Designing an antibody Fv against a DUF721 domain-containing protein from Spirochaetales

The target is a DUF721 domain-containing protein from Spirochaetales.

Target sequence: MVLRRLKIDPHDPKNSLGFAWQEIVTERLYPHVKIVDIKMHTLVLRADHPSWAQITMMQQKRIIGELQRRYPSLEITTIQVIT

Starting design, an antibody Fv with a heavy chain (HC) and a light chain (LC), each numbered sequentially from its first residue: VH: EVQLVQSGGDLVQPGGSLRLSCAVSGFAPSFYVITWVRQAPGRGLEWVSLIVGSIVPFYADSVKGRFTISRDNSKNTLYLQMNSLRVEDTAVYYCARIDIVPGYGVYLGYWGQGTLVTVSS VL: DIQMTQSPSALSASVGDRVTITCQASQDIDDDVNWYQQKPGKAPKLLIYDASTLHTGVPSRFSGGGSGTDFTFTISSLQPEDIATYYCHQLYDIDQTFGQGTKVELK

Here is the predicted structure of the unmutated complex.
Amino acid sequence: MVLRRLKIDPHDPKNSLGFAWQEIVTERLYPHVKIVDIKMHTLVLRADHPSWAQITMMQQKRIIGELQRRYPSLEITTIQVIT
Amino acid sequence: EVQLVQSGGDLVQPGGSLRLSCAVSGFAPSFYVITWVRQAPGRGLEWVSLIVGSIVPFYADSVKGRFTISRDNSKNTLYLQMNSLRVEDTAVYYCARIDIVPGYGVYLGYWGQGTLVTVSS
Amino acid sequence: DIQMTQSPSALSASVGDRVTITCQASQDIDDDVNWYQQKPGKAPKLLIYDASTLHTGVPSRFSGGGSGTDFTFTISSLQPEDIATYYCHQLYDIDQTFGQGTKVELK
Repeated sequence: MVLRRLKIDPHDPKNSLGFAWQEIVTERLYPHVKIVDIKMHTLVLRADHPSWAQITMMQQKRIIGELQRRYPSLEITTIQVIT
Repeated sequence: EVQLVQSGGDLVQPGGSLRLSCAVSGFAPSFYVITWVRQAPGRGLEWVSLIVGSIVPFYADSVKGRFTISRDNSKNTLYLQMNSLRVEDTAVYYCARIDIVPGYGVYLGYWGQGTLVTVSS
Repeated sequence: DIQMTQSPSALSASVGDRVTITCQASQDIDDDVNWYQQKPGKAPKLLIYDASTLHTGVPSRFSGGGSGTDFTFTISSLQPEDIATYYCHQLYDIDQTFGQGTKVELK
């Protein structure tokens, strides 16, 4: 239950992971890979094809690094890609 | 044993075409990313192209529109079709498998032996 | 593209010497750096990935370090079989790039 309005910091335009997702992945990857969930320290992604899942895993270090820079409080250390 | 065996290198004139082959064994190529890397004589390594799975290609800007990477699943062979060749395309061309260590490393773990392409009048 | 600037371009050292090669990325790439060894007429061979992790079967005299933009590769005690050209490599972007190479020769 959210007991107060979502804390929105008007000086931090990157509070929304959905907004940052376009900046984190390449233009070519973005249409094919969506954020599904965050479970503990794992970002769960869905790719629309196994090849796009493989491309995502090839870029996993970049994606994790950008998430840790932009969202350090989420403590994301791994990515899981489902199809 | 993992092997990448290359062929198709030749001497061609500027504006010509050539197709390089990379025959793989010891792994299913559809489950790996395969890349082409070239090395001009006396120079360093330069990435050229890669293909992910069966159908998703990527190209370096220097070869976009001129080179096409593809594969033939029935022959476990990858191809680099090179068109509108220029003198600066002269190089040894390597194919390599990109290995992905779950959660961590991404590197070129296995390389073909290289094949020389010379573009000269 | 992410540029990888490698130095020196060449060096001479004696057997037993400590050899250090550096590589600088044009942007922060975390520890996503690989190091390859290439002998004349041969394909490159992976030595180190993730800046500091030795690939299987690589002798312990090879090591790597760094993160962000500045990376080092070290041979703690040069052996005759280590005469080769060494390359750093990034695959942080799909548009992967290599350093210019460092040719290591015997003095």

Every structure and every binding outcome described here was computed by a model; none was measured in a laboratory.

1. The first mutant carried a single substitution in the second heavy-chain loop, HC Phe58 to Asp. Its predicted binding was about the same as that of the starting design, which therefore remained the working design. Phe58 had packed against target Arg28 and Ile55. Asp58 kept Arg28, now with a salt bridge, but gave up Ile55. Nearby, HC Ile55 gained packing on target Ser51 and Trp52, while HC Val56 lost its contacts with Trp52 and Ile55, and the backbone hydrogen bond from HC Val101 to target Gln60 disappeared. The new charge pairing probably offset the lost hydrophobic contact.

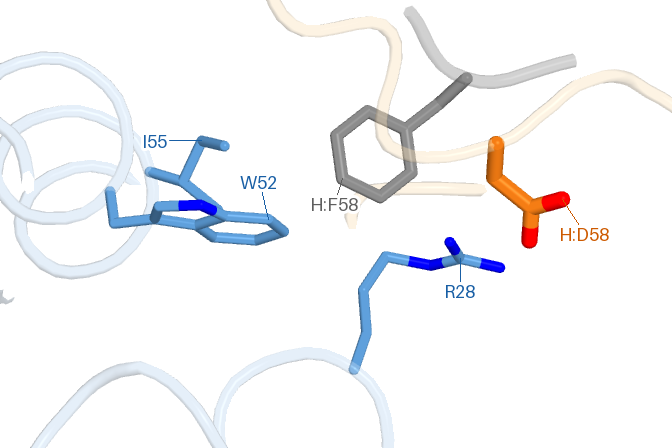
HC Phe58 to Asp, with the old side chain in gray, the new one in orange, and target residues Arg28, Trp52 and Ile55 in blue. Only one of the repeated predictions is pictured each time, with dashes for its possible hydrogen bonds; a bond that most other predictions lack is treated as absent in the text.

2. Next came HC Val52 to Phe, also in the second heavy-chain loop. This mutant was expected to be a weaker binder, and the substitution was dropped. In the working design, Val52 sat against target Ser51, Gln54 and Ile55. With Phe there, the model gave no reliable placement of the antibody on the target, so no new contacts can be described. A plausible reading is that the larger aromatic side chain did not fit where the compact valine had.

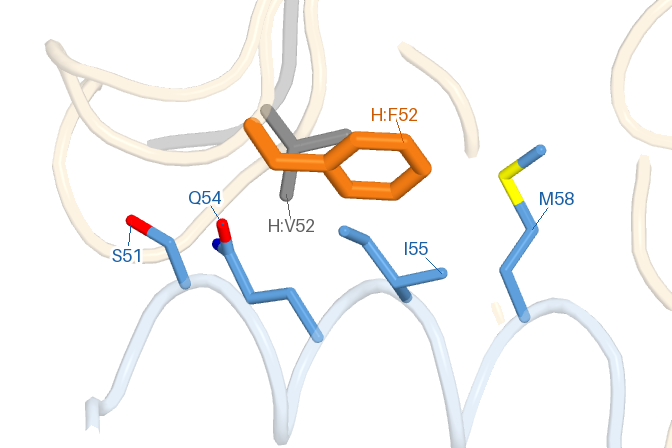
HC Val52 to Phe, shown with target residues Ser51, Gln54, Ile55 and Met58.

3. Attention moved to the third light-chain loop, with LC Tyr92 to Pro. The substitution was computed to be strongly unfavorable, and the working design stayed as it was. Tyr92 had packed on target Arg62. The proline mutant had no dependable modelled pose, so its contacts cannot be compared. Proline has no aromatic ring to lay against the arginine, and that loss may explain much of the drop.

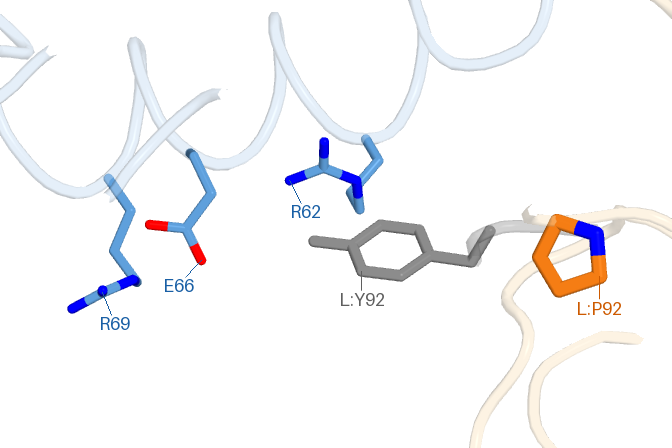
LC Tyr92 to Pro, shown with target residues Arg62, Glu66 and Arg69.

4. The fourth mutant returned to the position of the first, this time with HC Phe58 to Trp. Predicted binding was stronger, and Trp58 was carried forward into the working design. Phe58 had touched target Arg28 and Ile55; Trp58 packed on both and also reached Leu29 and Trp52. HC Tyr104 gained packing on target Gln60 and Lys61, although the backbone hydrogen bonds from HC Val101 and Gly103 to Gln60 were lost. The likeliest reason for the gain is the larger aromatic surface, which covered more of the target.

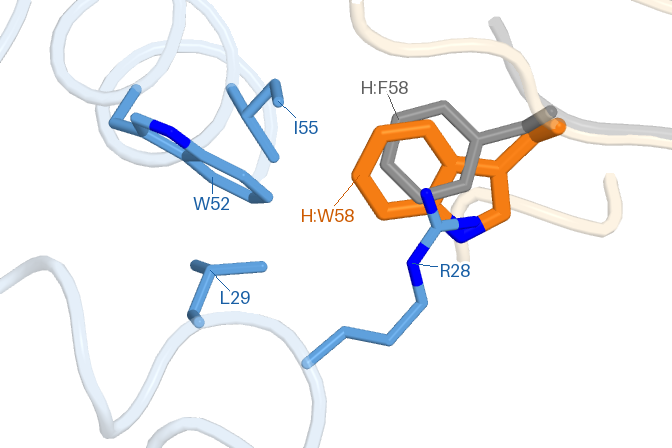
HC Phe58 to Trp, shown with target residues Arg28, Leu29, Trp52 and Ile55.

5. A small change followed at a neighboring position, HC Val56 to Ile. It was predicted to be harmless but no improvement, so valine was kept. Val56 packed on target Trp52 and Ile55, and Ile56 did the same while adding Ser51. Both side chains are hydrophobic and differ by only one carbon, which fits an outcome that barely moved.

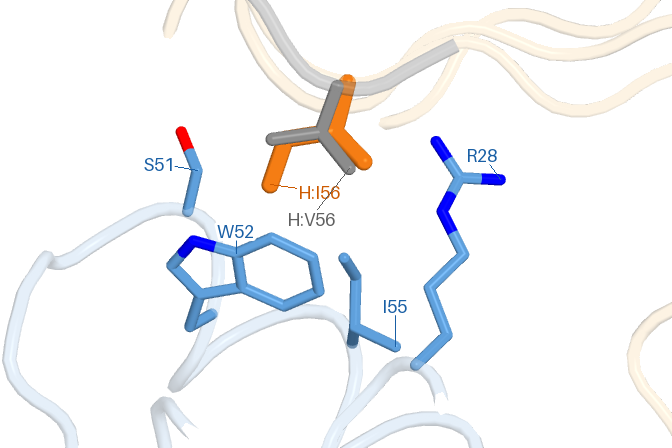
HC Val56 to Ile, shown with target residues Arg28, Ser51, Trp52 and Ile55.

6. In the third heavy-chain loop, HC Tyr104 was replaced by Leu. The mutant was expected to bind about as well as the working design, which was left unchanged. Tyr104 had packed on target Gln60, Lys61 and Ile64. Leu104 lost that packing but made a backbone hydrogen bond to Lys61, and the backbones of HC Val101 and Gly103 regained hydrogen bonds to Gln60. The polar backbone contacts may have made up for the missing aromatic ring.

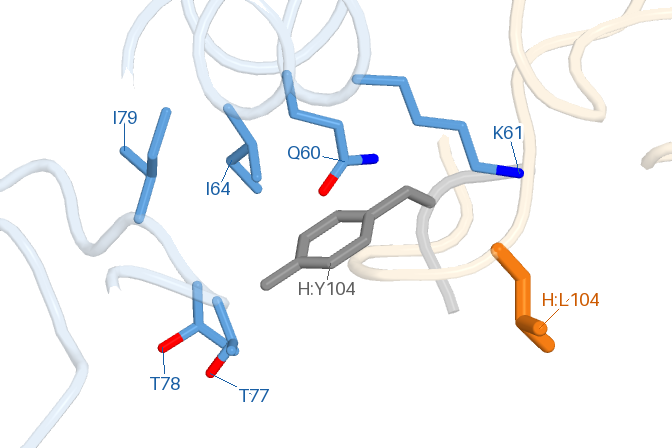
HC Tyr104 to Leu, shown with target residues Gln60, Lys61, Ile64, Thr77, Thr78 and Ile79.

7. The seventh mutant placed a long side chain where there had been none, HC Gly53 to Met. It was computed to be unfavorable, and glycine was retained. Gly53 had only grazed target Ser51 and Gln54, whereas Met53 packed on both and on Pro50. Elsewhere, HC Trp58 lost Leu29 and HC Tyr104 lost Lys61. More contact at one position did not mean a better interface overall; the added bulk may have disturbed neighboring contacts.

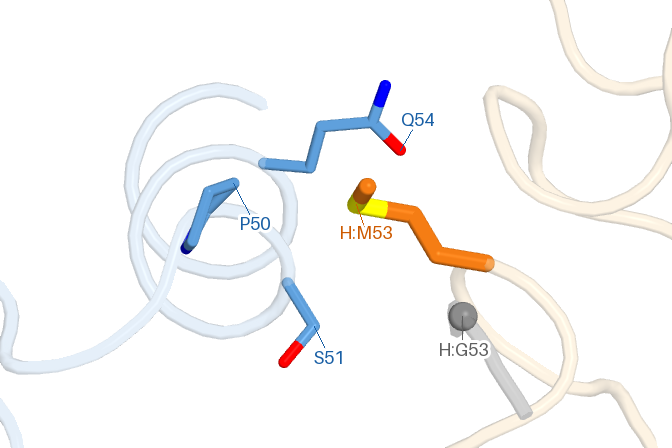
HC Gly53 to Met, shown with target residues Pro50, Ser51 and Gln54.

8. Three substitutions were then made together: HC Ile98 to Val, LC Asp93 to Asn and LC Ile94 to Val. Predicted binding was essentially unchanged, and none was carried forward. Val98 packed on target Met58, which Ile98 had only brushed. Asn93 kept a slight touch on Arg62 but lost the one on Gln59. Val94 held Gln59 and added Ile55 and Met58, while LC Leu91 gained Met58 and HC Val56 lost Ile55. The gains and losses may have balanced, but the individual effects cannot be separated.

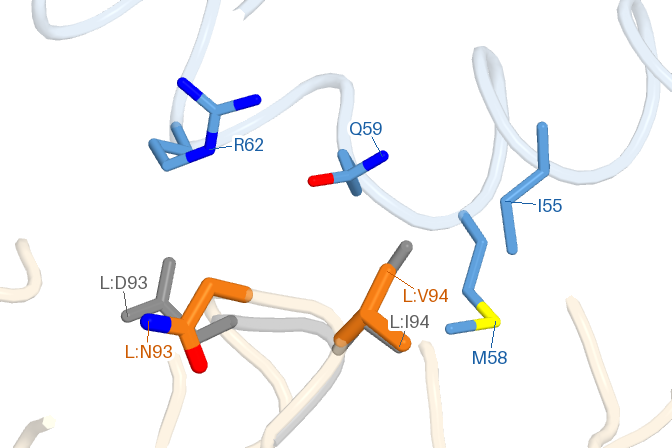
LC Ile94 to Val and LC Asp93 to Asn, shown with target residues Ile55, Met58, Gln59 and Arg62.

9. LC Tyr92 was tested again, now as Lys. The mutant was expected to be a far weaker binder, so tyrosine stayed. In the working design, Tyr92 packed on target Lys61 and Arg62, both positively charged. The model found no trustworthy pose with Lys92, leaving its contacts unknown. Lysine lacks the aromatic ring and would also bring a third positive charge close to those two, a likely source of repulsion.

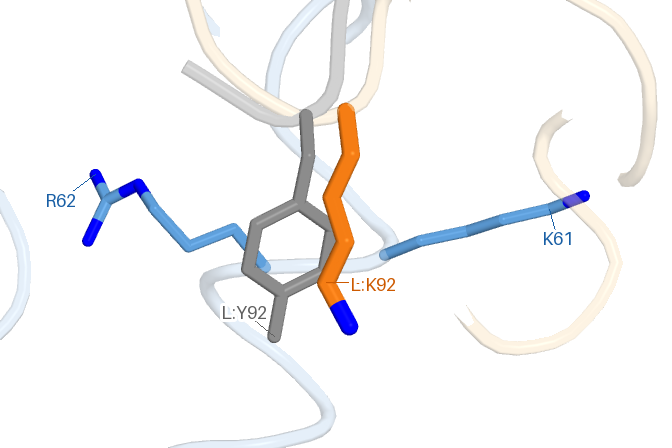
LC Tyr92 to Lys, shown with target residues Lys61 and Arg62.

10. Another triple mutant combined HC Trp58 to Phe, HC Tyr104 to Ala and LC Asp95 to Pro. Its predicted binding was weaker, and all three were set aside. Phe58 kept target Arg28 and Ile55 but lost Leu29 and Trp52. Ala104 gave up packing on Gln60, Lys61 and Ile64 in exchange for a backbone hydrogen bond to Lys61. Residue 95 had no steady target contact before or after. HC Gly103 gained a backbone hydrogen bond to Gln60 and LC Asp93 packed on Arg62, but LC Ile94 lost Gln59. Reduced aromatic packing is a reasonable explanation, though the share of each substitution is unknown.

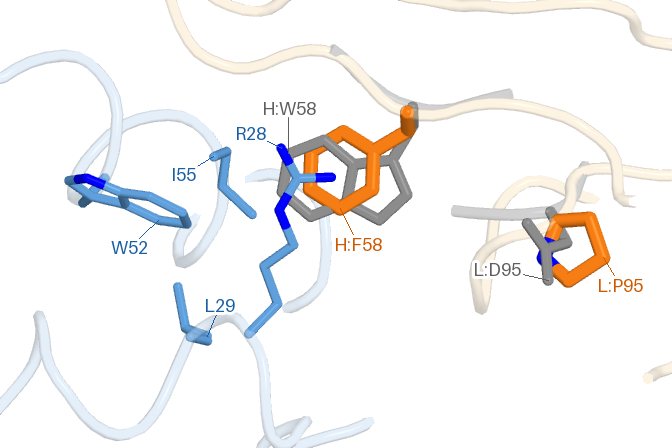
HC Trp58 to Phe and LC Asp95 to Pro, shown with target residues Arg28, Leu29, Trp52 and Ile55.

11. The next substitution was LC Leu91 to Arg, beside Tyr92. It was predicted to be severely harmful, and leucine was kept. Leu91 had only lightly touched target Met58 and Gln59, yet with Arg91 the model no longer produced a confident complex. A long, charged side chain is probably poorly suited to a place beside the hydrophobic Met58.

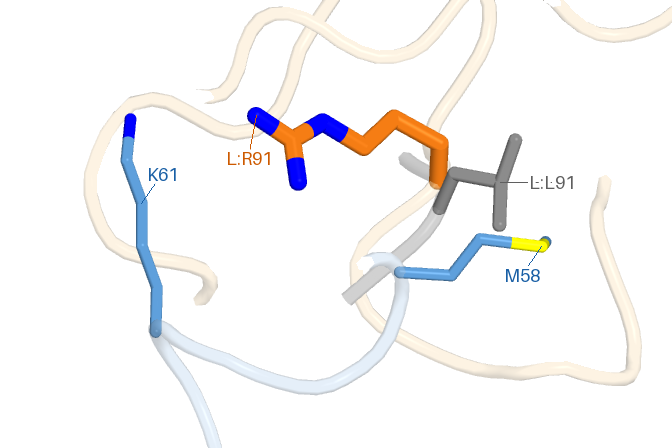
LC Leu91 to Arg, shown with target residues Met58 and Lys61.

12. HC Gly53 was revisited with Thr, a smaller side chain than the methionine tried earlier. Even so, predicted binding was far weaker, and the working design kept its glycine. Gly53 lay close to target Ser51 and Gln54 with only slight contact; the threonine mutant had no well-defined pose to compare. As with methionine, the likely problem is that any side chain takes up space that glycine leaves free.

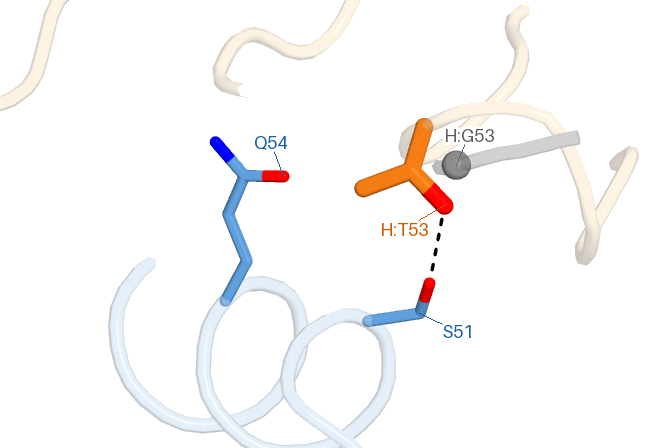
HC Gly53 to Thr, shown with target residues Ser51 and Gln54.

13. A third replacement for LC Tyr92 was Gln, which is polar but uncharged. This mutant too was computed to be highly unfavorable and was not adopted. The packing of Tyr92 on target Lys61 and Arg62 could not be traced in the mutant, because its modelled placement was unreliable. Since Gln92 adds no charge, repulsion cannot account for this result; loss of the aromatic ring is an inference that fits all three replacements.

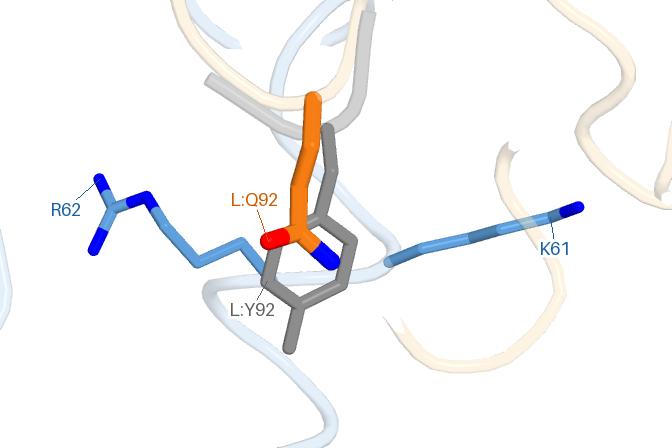
LC Tyr92 to Gln, shown with target residues Lys61 and Arg62.

14. In the third heavy-chain loop, HC Ile100 was changed to Glu. The mutant was expected to be a weaker binder, and isoleucine remained. Ile100 had packed on target Met57 and Met58. Glu100 made only faint contact with those two and with Gln60. A charged side chain is a poor match for two hydrophobic methionines, which probably explains the decline.

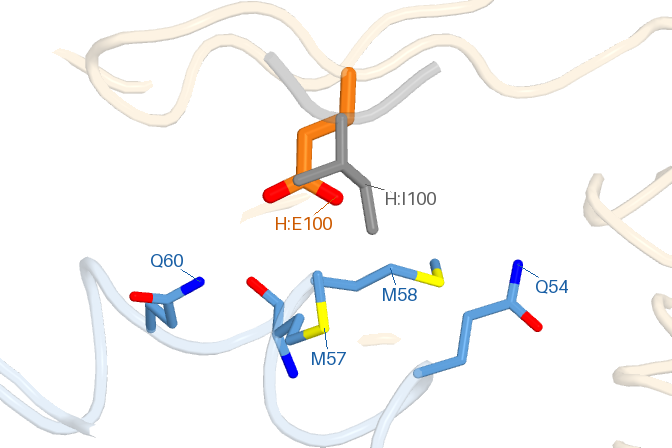
HC Ile100 to Glu, shown with target residues Gln54, Met57, Met58 and Gln60.

15. The first light-chain loop was altered by LC Asp30 to Met. This substitution was predicted to be helpful, and Met30 joined Trp58 in the working design. Asp30 had made only marginal contact with target Lys61, despite their opposite charges, whereas Met30 packed on it. HC Tyr104 lost its own packing on Lys61. The longer, hydrophobic methionine could probably cover the carbon chain of the lysine better than the short aspartate.

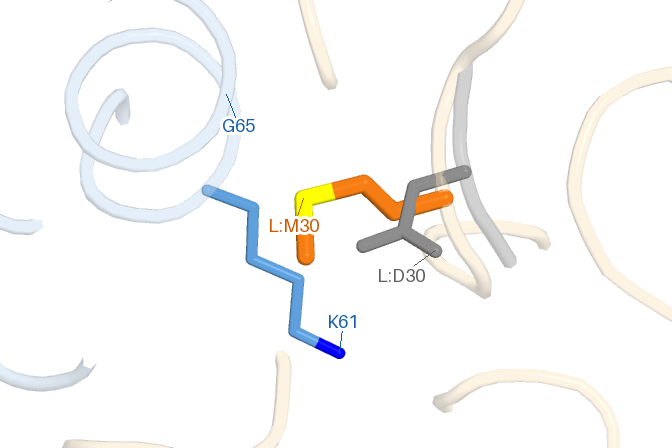
LC Asp30 to Met, shown with target residues Lys61 and Gly65.

16. The last mutant combined HC Trp58 to Tyr, HC Val106 to Thr and LC Leu91 to Phe. Predicted binding was stronger, and all three were carried forward. Tyr58 kept target Arg28 and Ile55 but not Leu29 or Trp52. Thr106 replaced packing on Met58 with a side-chain hydrogen bond to that residue's backbone, and Phe91 packed on Met58, which Leu91 had barely met. HC Ile98 also gained Met58, LC Met30 gained Ile64 and Gly65, and HC Val33 lost Met58. Fuller contact around Met58 may have outweighed the smaller footprint of Tyr58, but no single substitution can be credited.

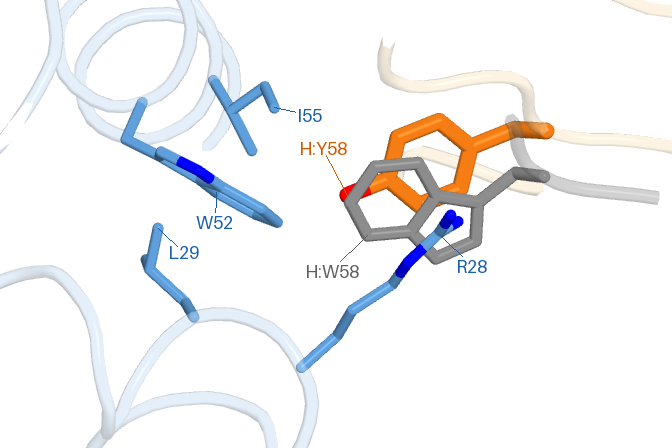
HC Trp58 to Tyr, shown with target residues Arg28, Leu29, Trp52 and Ile55.

This last mutant was the best design overall, and its predicted binding was far stronger than that of the starting design. It differs from the start by HC Phe58 to Tyr, HC Val106 to Thr, LC Asp30 to Met and LC Leu91 to Phe.

Final design: VH: EVQLVQSGGDLVQPGGSLRLSCAVSGFAPSFYVITWVRQAPGRGLEWVSLIVGSIVPYYADSVKGRFTISRDNSKNTLYLQMNSLRVEDTAVYYCARIDIVPGYGTYLGYWGQGTLVTVSS VL: DIQMTQSPSALSASVGDRVTITCQASQDIMDDVNWYQQKPGKAPKLLIYDASTLHTGVPSRFSGGGSGTDFTFTISSLQPEDIATYYCHQFYDIDQTFGQGTKVELK

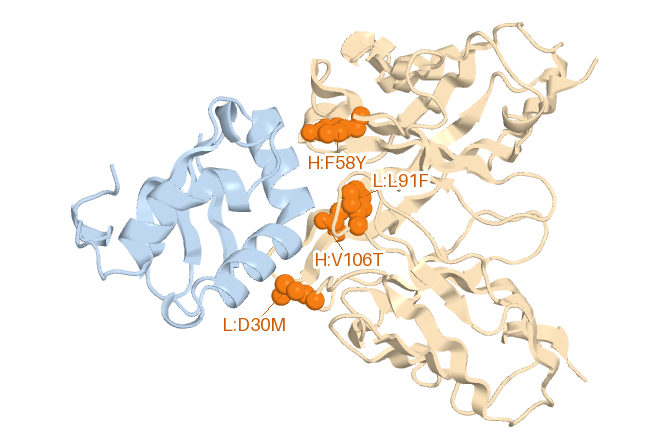
The whole final complex, with the target in pale blue, the binder in pale orange, and the side chains that differ from the starting design as orange spheres.

What this target wants from a binder, as far as the predictions go, is a hydrophobic center flanked by aromatic and charged contacts. The center is target Met57 and Met58. There the predictions favor a hydrophobic residue at HC 100, where glutamate was unfavorable. Phe at LC 91 and Thr at HC 106 came with a gain, but only together with a third change; arginine at LC 91 was strongly disfavored.

Around target Arg28 and Ile55, an aromatic residue at HC 58 is favored. Trp beat Phe when tested alone, and Tyr appears in the best design, though its own effect was not isolated. Asp merely matched Phe. Nearby, the predictions favor keeping Val at HC 52 and Gly at HC 53, and avoiding the larger side chains tried there. HC 56 tolerated either Val or Ile.

On the side of target Lys61 and Arg62, LC Tyr92 appears to be the most demanding position: Pro, Lys and Gln were all strongly unfavorable. Met at LC 30 is favored over Asp. In the final model, LC Asp50 and Asp93 form salt bridges with Lys61 and Arg62, and LC Asp28 with Arg69. Acidic residues therefore look suitable there, although Asn at LC 93 was tolerated as part of a triple change and the other two were never varied.